Biochemist: This site on a Pseudomonas MarR-family transcriptional regulator mixes charged side chains, hydrocarbon and strand backbone. How does a nanobody pay for stripping water from all that?

Target: MEAFFFGYQAFTAKADEMLERRGLSRVHQRIVFFIGRYPDLSVKELLDRLGVSKQALNMPLRQLTEMGLVQGVASPTDKRKRLLCLTPDGTSLEESLRREQVKLLQKAFAQAGEAAVDGWMAVNRALGDSRQA

Starting nanobody: QVQLVESGGGLVQAGGSLRLSCAASGFISSDGIMHWYRQAPGKEREWVAAIVLEDGRTHYADSVKGRFTISRDNAKNTVYLQMNSLKPEDTAVYYCNVFNWEDDEIGDNYWGQGTQVTVSS

Predicted structure:
Amino acid sequence: MEAFFFGYQAFTAKADEMLERRGLSRVHQRIVFFIGRYPDLSVKELLDRLGVSKQALNMPLRQLTEMGLVQGVASPTDKRKRLLCLTPDGTSLEESLRREQVKLLQKAFAQAGEAAVDGWMAVNRALGDSRQA
Amino acid sequence: QVQLVESGGGLVQAGGSLRLSCAASGFISSDGIMHWYRQAPGKEREWVAAIVLEDGRTHYADSVKGRFTISRDNAKNTVYLQMNSLKPEDTAVYYCNVFNWEDDEIGDNYWGQGTQVTVSS
């Protein structure tokens, strides 16, 4: 349990520093990640993927829109439905954060070896599936 | 419903300045955000600047920081974009946008018709 906790802290440390300089946090990173990953994402779909309440999402999402990182667009098939997308600045932020986390993982993977990486992936997928159940 | 009318576009030489206006009518929540976007021919619409109506906080795209200033006049329900040191790549149709919040949620999104800005070399 201790290794999982400190591993997560190490994984997020550089990204947290980058976010803090902008007055942002891990929840903002998760929001921009899902919006960038899934084109045409609605607010309801974002809530489902994040696993958070609407009230927990509203303030972070508002902050991202105020800072020009996220914008809303009308659905091409239903003009009353709003879809989320990243602005160019939002895309740059998401890409730079992800790049730093990939660097850390690549170093850790090289140190731990392939069998350990496979085991780590299997455990994390099992944990992720139980969250969706 | 909100109606937005942009004005102040035109032709200007590189290095020049223009001031765009966006006059809003209808209800805009006190938590609303007014944005400027632009769209050059053959490109996707690009965010430029924002002002939060409640407290006047402003935000800018990196491409315009230091050159453009968004401001507002609450008495006239009008938002401005002062564009200085204009470059040919600033040539676009500029759109005003209002992003309302409703009961602490993402609300309606309203667009103006756009105003053309052309920057010649």

Structural biologist: By replacing water with suitable partners. Every structure and binding effect here is computed, not observed. Numbering is sequential along each chain, not an antibody scheme. Initially, the binder's CDR1 and CDR2 meet the target helix bearing R62, T65 and E66, while CDR3 reaches the strands carrying G72 and R82.

Biochemist: What does D108L do, in CDR3?

Structural biologist: The modelled interaction gets much stronger. Aspartate formed a salt bridge with target R82; leucine lies against target V73, A74 and R82. Covering nonpolar surface probably pays better than that ion pair. Binder E102 now pairs with R82, although binder E105 loses its bridge to target K54. This becomes the incumbent, the design to beat.

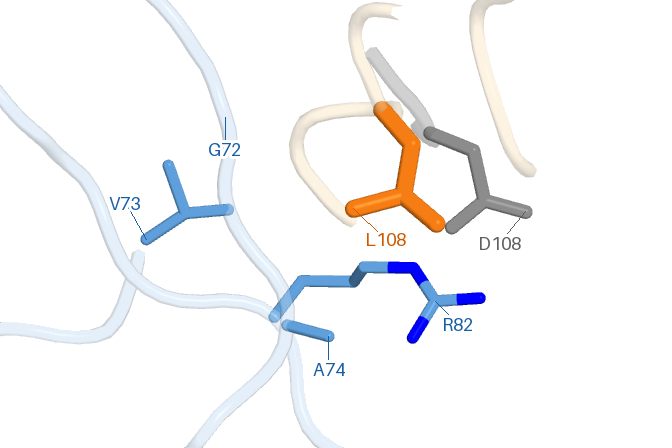
D108L near target V73, A74 and R82, with the old binder overlaid on the new pose: old side chain gray, new orange, target blue. Only one of the repeated predictions is pictured each time, with dashes for its possible hydrogen bonds; the text follows the consensus of the predictions, so the two can differ.

Biochemist: And F99Q+G107L, both in CDR3?

Structural biologist: The pair comes out far behind in the prediction, with no dependable placement. F99 rested on target T65, and G107 skimmed target G72, V73 and R82. This round cannot separate the swaps, and neither stays.

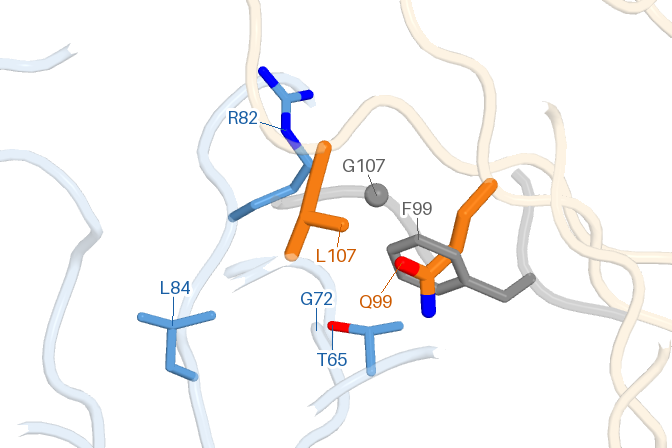
F99Q+G107L with target T65, G72, R82 and L84.

Biochemist: What about two aromatics, I106F+L108F?

Structural biologist: They come out ahead in the prediction and make the new incumbent. F106 retains isoleucine's contacts with target V43, L61, G72 and L84, gives up R82, and reaches T65, V70 and Q71. F108 keeps leucine's partners. The rings plausibly cover these largely nonpolar patches more fully, though the credit is shared.

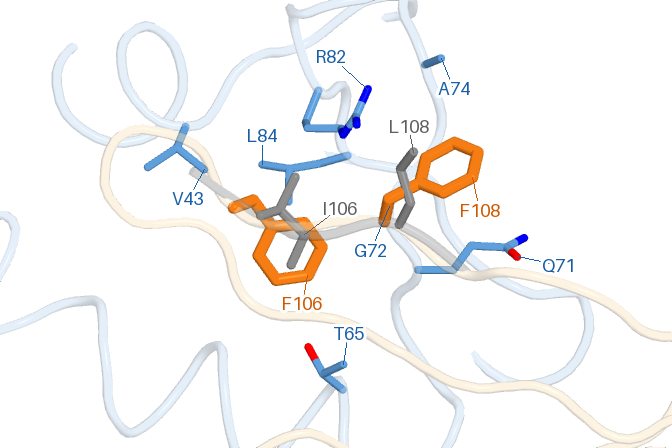
I106F+L108F among target V43, T65, G72, A74, R82 and L84.

Biochemist: Suppose G107L comes alone?

Structural biologist: It is predicted to be very harmful, leaving the binding mode uncertain. Glycine only grazes the target, so its value may lie in backbone freedom or in taking little room. This swap could account for the earlier pair's loss.

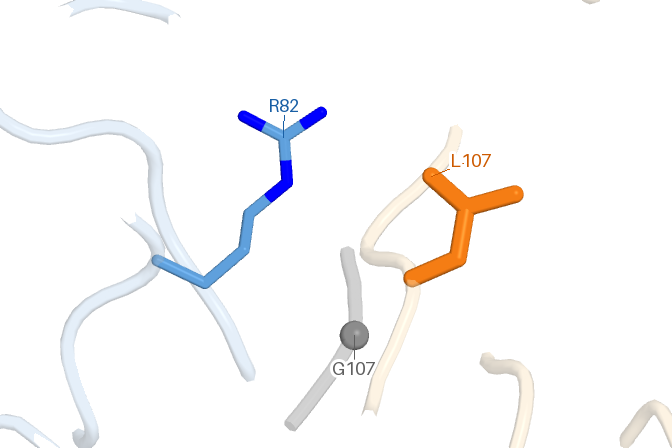
G107L near target R82, overlaid on the earlier pose.

Biochemist: How does H35Y+D104E fare, spanning CDR1 and CDR3?

Structural biologist: The modelled interaction gets far weaker, and no reliable complex emerges. H35 lay against target E66, while D104 brushed target K54. Tyrosine might crowd the helix, but the longer acid cannot be cleared of blame.

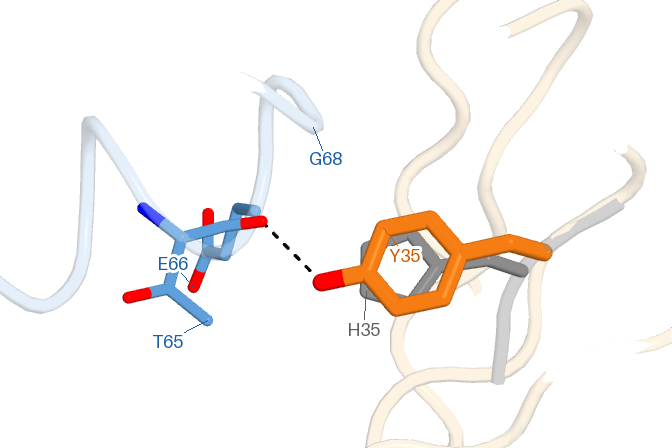
H35Y beside target T65, E66 and G68.

Biochemist: And D31R in CDR1 with A50P in CDR2?

Structural biologist: D31R+A50P falls far behind in the prediction, without a settled arrangement. D31 formed a salt bridge with target R62, which arginine would be expected to repel. A50 scarcely met target E66, but proline could distort the binder's backbone. Either might be responsible.

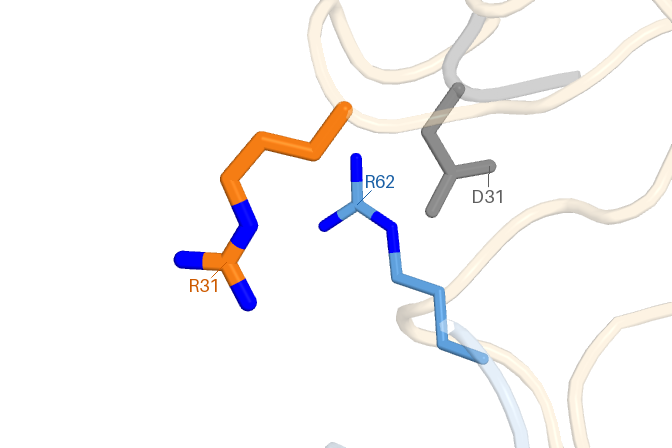
D31R beside target R62.

Biochemist: What if F108D restores the original acid?

Structural biologist: The prediction puts it far behind, with no trustworthy orientation. Aspartate could in principle pair with target R82 again, but cannot replace the ring's cover over V73 and A74. With the first round, this suggests that the position favors a hydrophobic side chain.

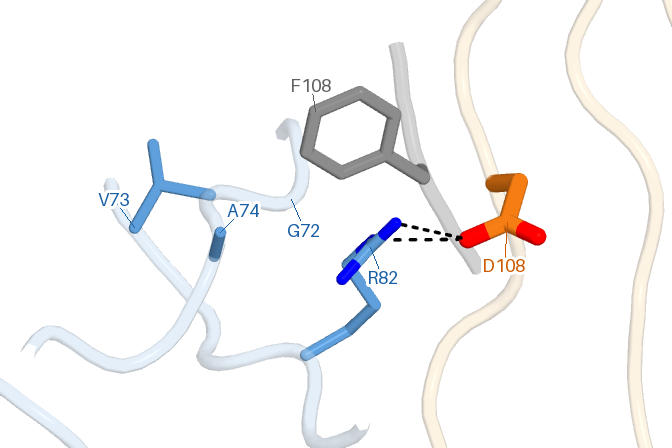
F108D with target G72, V73, A74 and R82.

Biochemist: What happens with V52A in CDR2?

Structural biologist: The modelled interaction gets weaker. Valine sat against target E66; alanine hardly reaches E66 or R62. The bridge from binder D31 to target R62 also goes, as does packing of binder E102 and E105 against target R82. Valine's bulk may help seat the wider interface, so it stays.

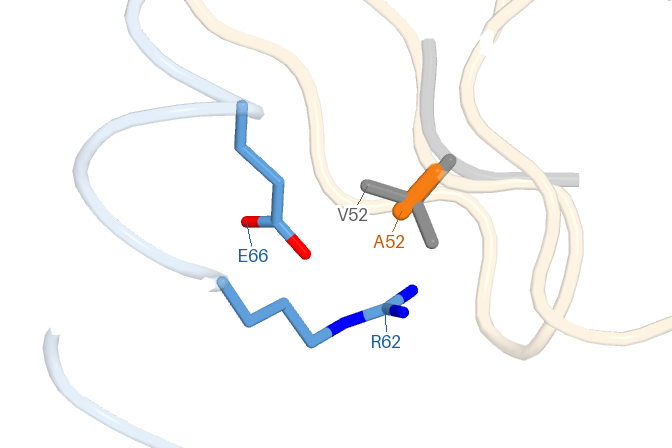
V52A near target R62 and E66.

Biochemist: How about F99D+E102Y?

Structural biologist: Together they are predicted to be very harmful, and the complex is unresolved. The binder gives up both a ring against target T65 and a salt bridge to target R82. Burying aspartate near T65 could be costly, but neither swap is isolated.

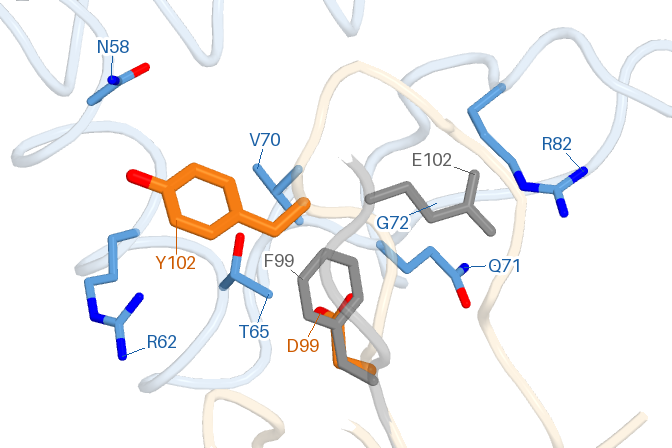
F99D+E102Y overlaid on the earlier pose, near target R62, T65, G72 and R82.

Biochemist: And returning to isoleucine with F106I?

Structural biologist: That comes out far behind in the prediction, with no convincing fit. Here the ring spanning target V43, L61, T65 and L84 seems important. Yet isoleucine served alongside binder L108, so its suitability apparently depends on its neighbors.

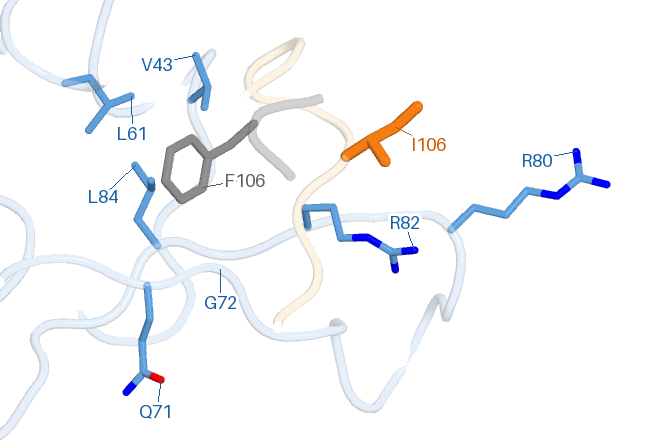
F106I overlaid on the earlier pose, near target V43, L61, G72 and L84.

Biochemist: What does D31W+F106W give?

Structural biologist: A weaker modelled interaction. W31 leans on target R62 in place of the salt bridge, and binder W101 loses its R62 contact. W106 keeps target V43, L61, T65 and L84 but loses V70, Q71 and G72. The larger ring may fit less well, though the lost charge pair could also explain the result.

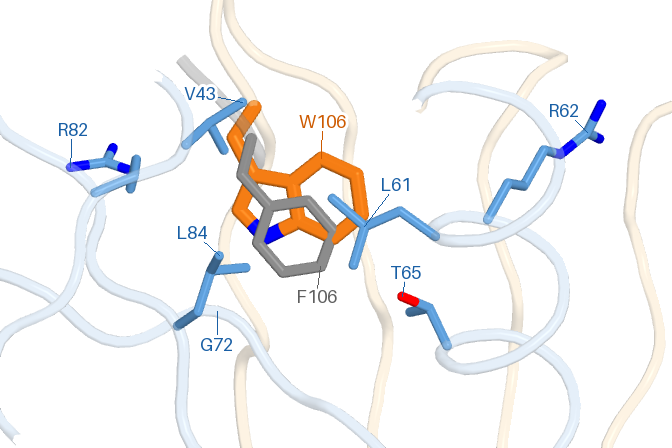
F106W among target V43, L61, T65, G72 and L84.

Biochemist: Next, D31L+N109H?

Structural biologist: It lands far behind in the prediction, its position on the target undetermined. Leucine cannot form a salt bridge with target R62. In CDR3, N109 touched target Q71 and hydrogen-bonded to the G72 backbone through both its side chain and main chain. Histidine may not reproduce that geometry, but either swap could be at fault.

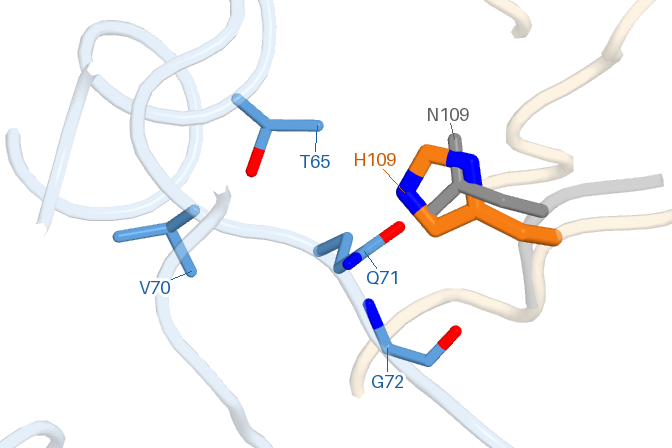
N109H near target T65, V70, Q71 and G72.

Biochemist: And F106L+N109R?

Structural biologist: The modelled interaction again gets much weaker, and no credible complex forms. The pair removes both the ring against target V43 and L61 and the short amide bonded to target G72. Their separate costs cannot be read from this round.

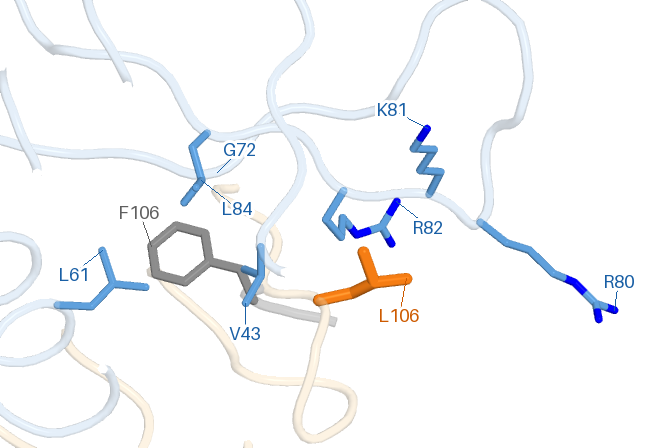
F106L overlaid on the earlier pose, near target V43, L61, R82 and L84.

Biochemist: What does A50V do?

Structural biologist: It is predicted to be very harmful, with no well-defined binding mode. Alanine's faint contact with target E66 doesn't explain that. Perhaps a branched side chain lacks room, which could also apply to the earlier proline.

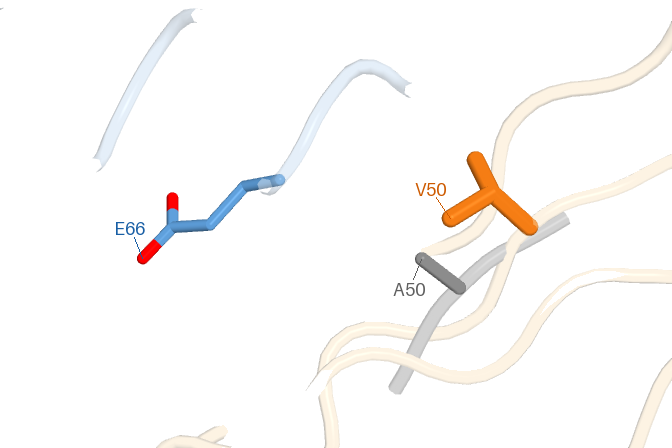
A50V beside target E66.

Biochemist: And F106L by itself?

Structural biologist: It too comes out far behind in the prediction, without a believable placement. Like isoleucine, leucine seems unable to replace the ring between the target's helix and strands in this incumbent. The earlier loss therefore says little about N109R.

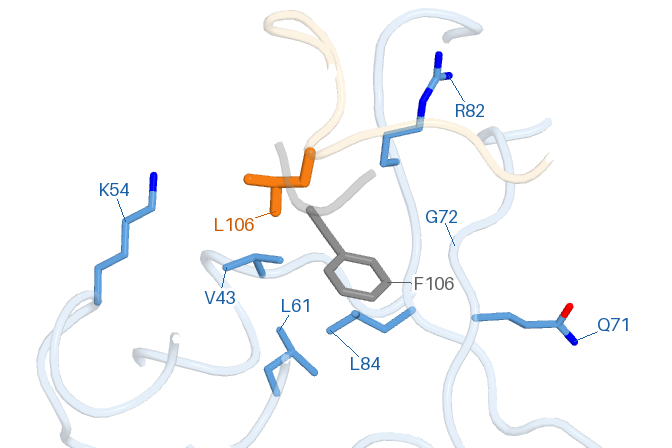
F106L overlaid on the earlier pose, with target V43, L61, G72 and L84.

Biochemist: What about F99Q+F106I?

Structural biologist: The modelled interaction gets stronger, and this becomes the incumbent. Q99 keeps the contact with target T65 and adds a hydrogen bond to the target G72 backbone. I106 covers less than phenylalanine, touching target G72 and L84, but makes a backbone hydrogen bond with R82. Binder I33, Y37 and W101 gain contacts with target R62, T87 and L61 respectively, while binder E102 lets go of R82.

Since F106I alone fares badly, glutamine makes the difference in this background, plausibly by anchoring CDR3 to the strand. Its earlier pairing with G107L may have masked its usefulness.

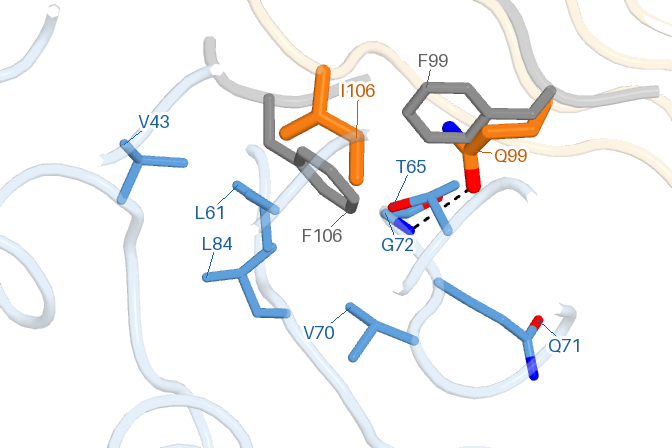
F99Q+F106I with target L61, T65, G72 and L84.

Biochemist: Which design is best overall?

Structural biologist: That one, which carries F99Q+D108F relative to the start. It comes out far ahead of the starting nanobody in the prediction, with a confidently modelled interface.

Final nanobody: QVQLVESGGGLVQAGGSLRLSCAASGFISSDGIMHWYRQAPGKEREWVAAIVLEDGRTHYADSVKGRFTISRDNAKNTVYLQMNSLKPEDTAVYYCNVQNWEDDEIGFNYWGQGTQVTVSS

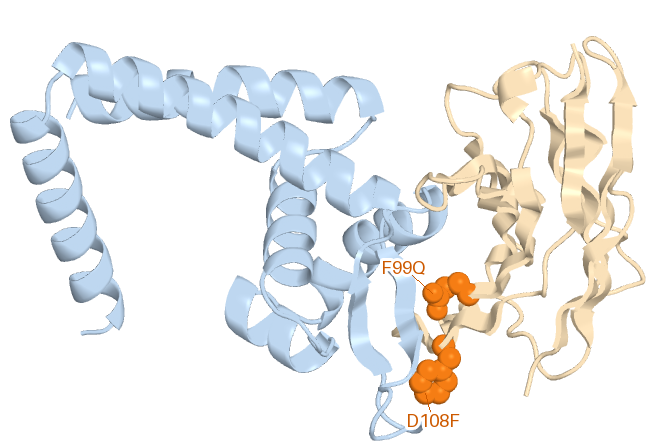
The whole final complex, with the target pale blue, the binder pale orange and side chains differing from the start as orange spheres.

Biochemist: So what does this target want from a binder?

Structural biologist: The predictions favor a hydrophobic side chain at binder position 108, covering target V73, A74 and R82. They favor hydrogen bonding to the target G72 backbone, supplied by binder Q99 and N109. Binder positions 99 and 106 are best chosen together: F106 suits F99, while I106 works with Q99 when F108 is present.

Along the target helix, the model uses binder V52 against E66, with R57 and H59 as polar partners, and binder W101 across L61, R62 and T65. Only V52 among these is tested by a swap. Keeping binder D31 near target R62 looks prudent, although it only changes in pairs.

The predictions argue against an acid at binder position 108, trimming V52, or enlarging G107 or A50. A residue that makes little contact does not necessarily have room to grow.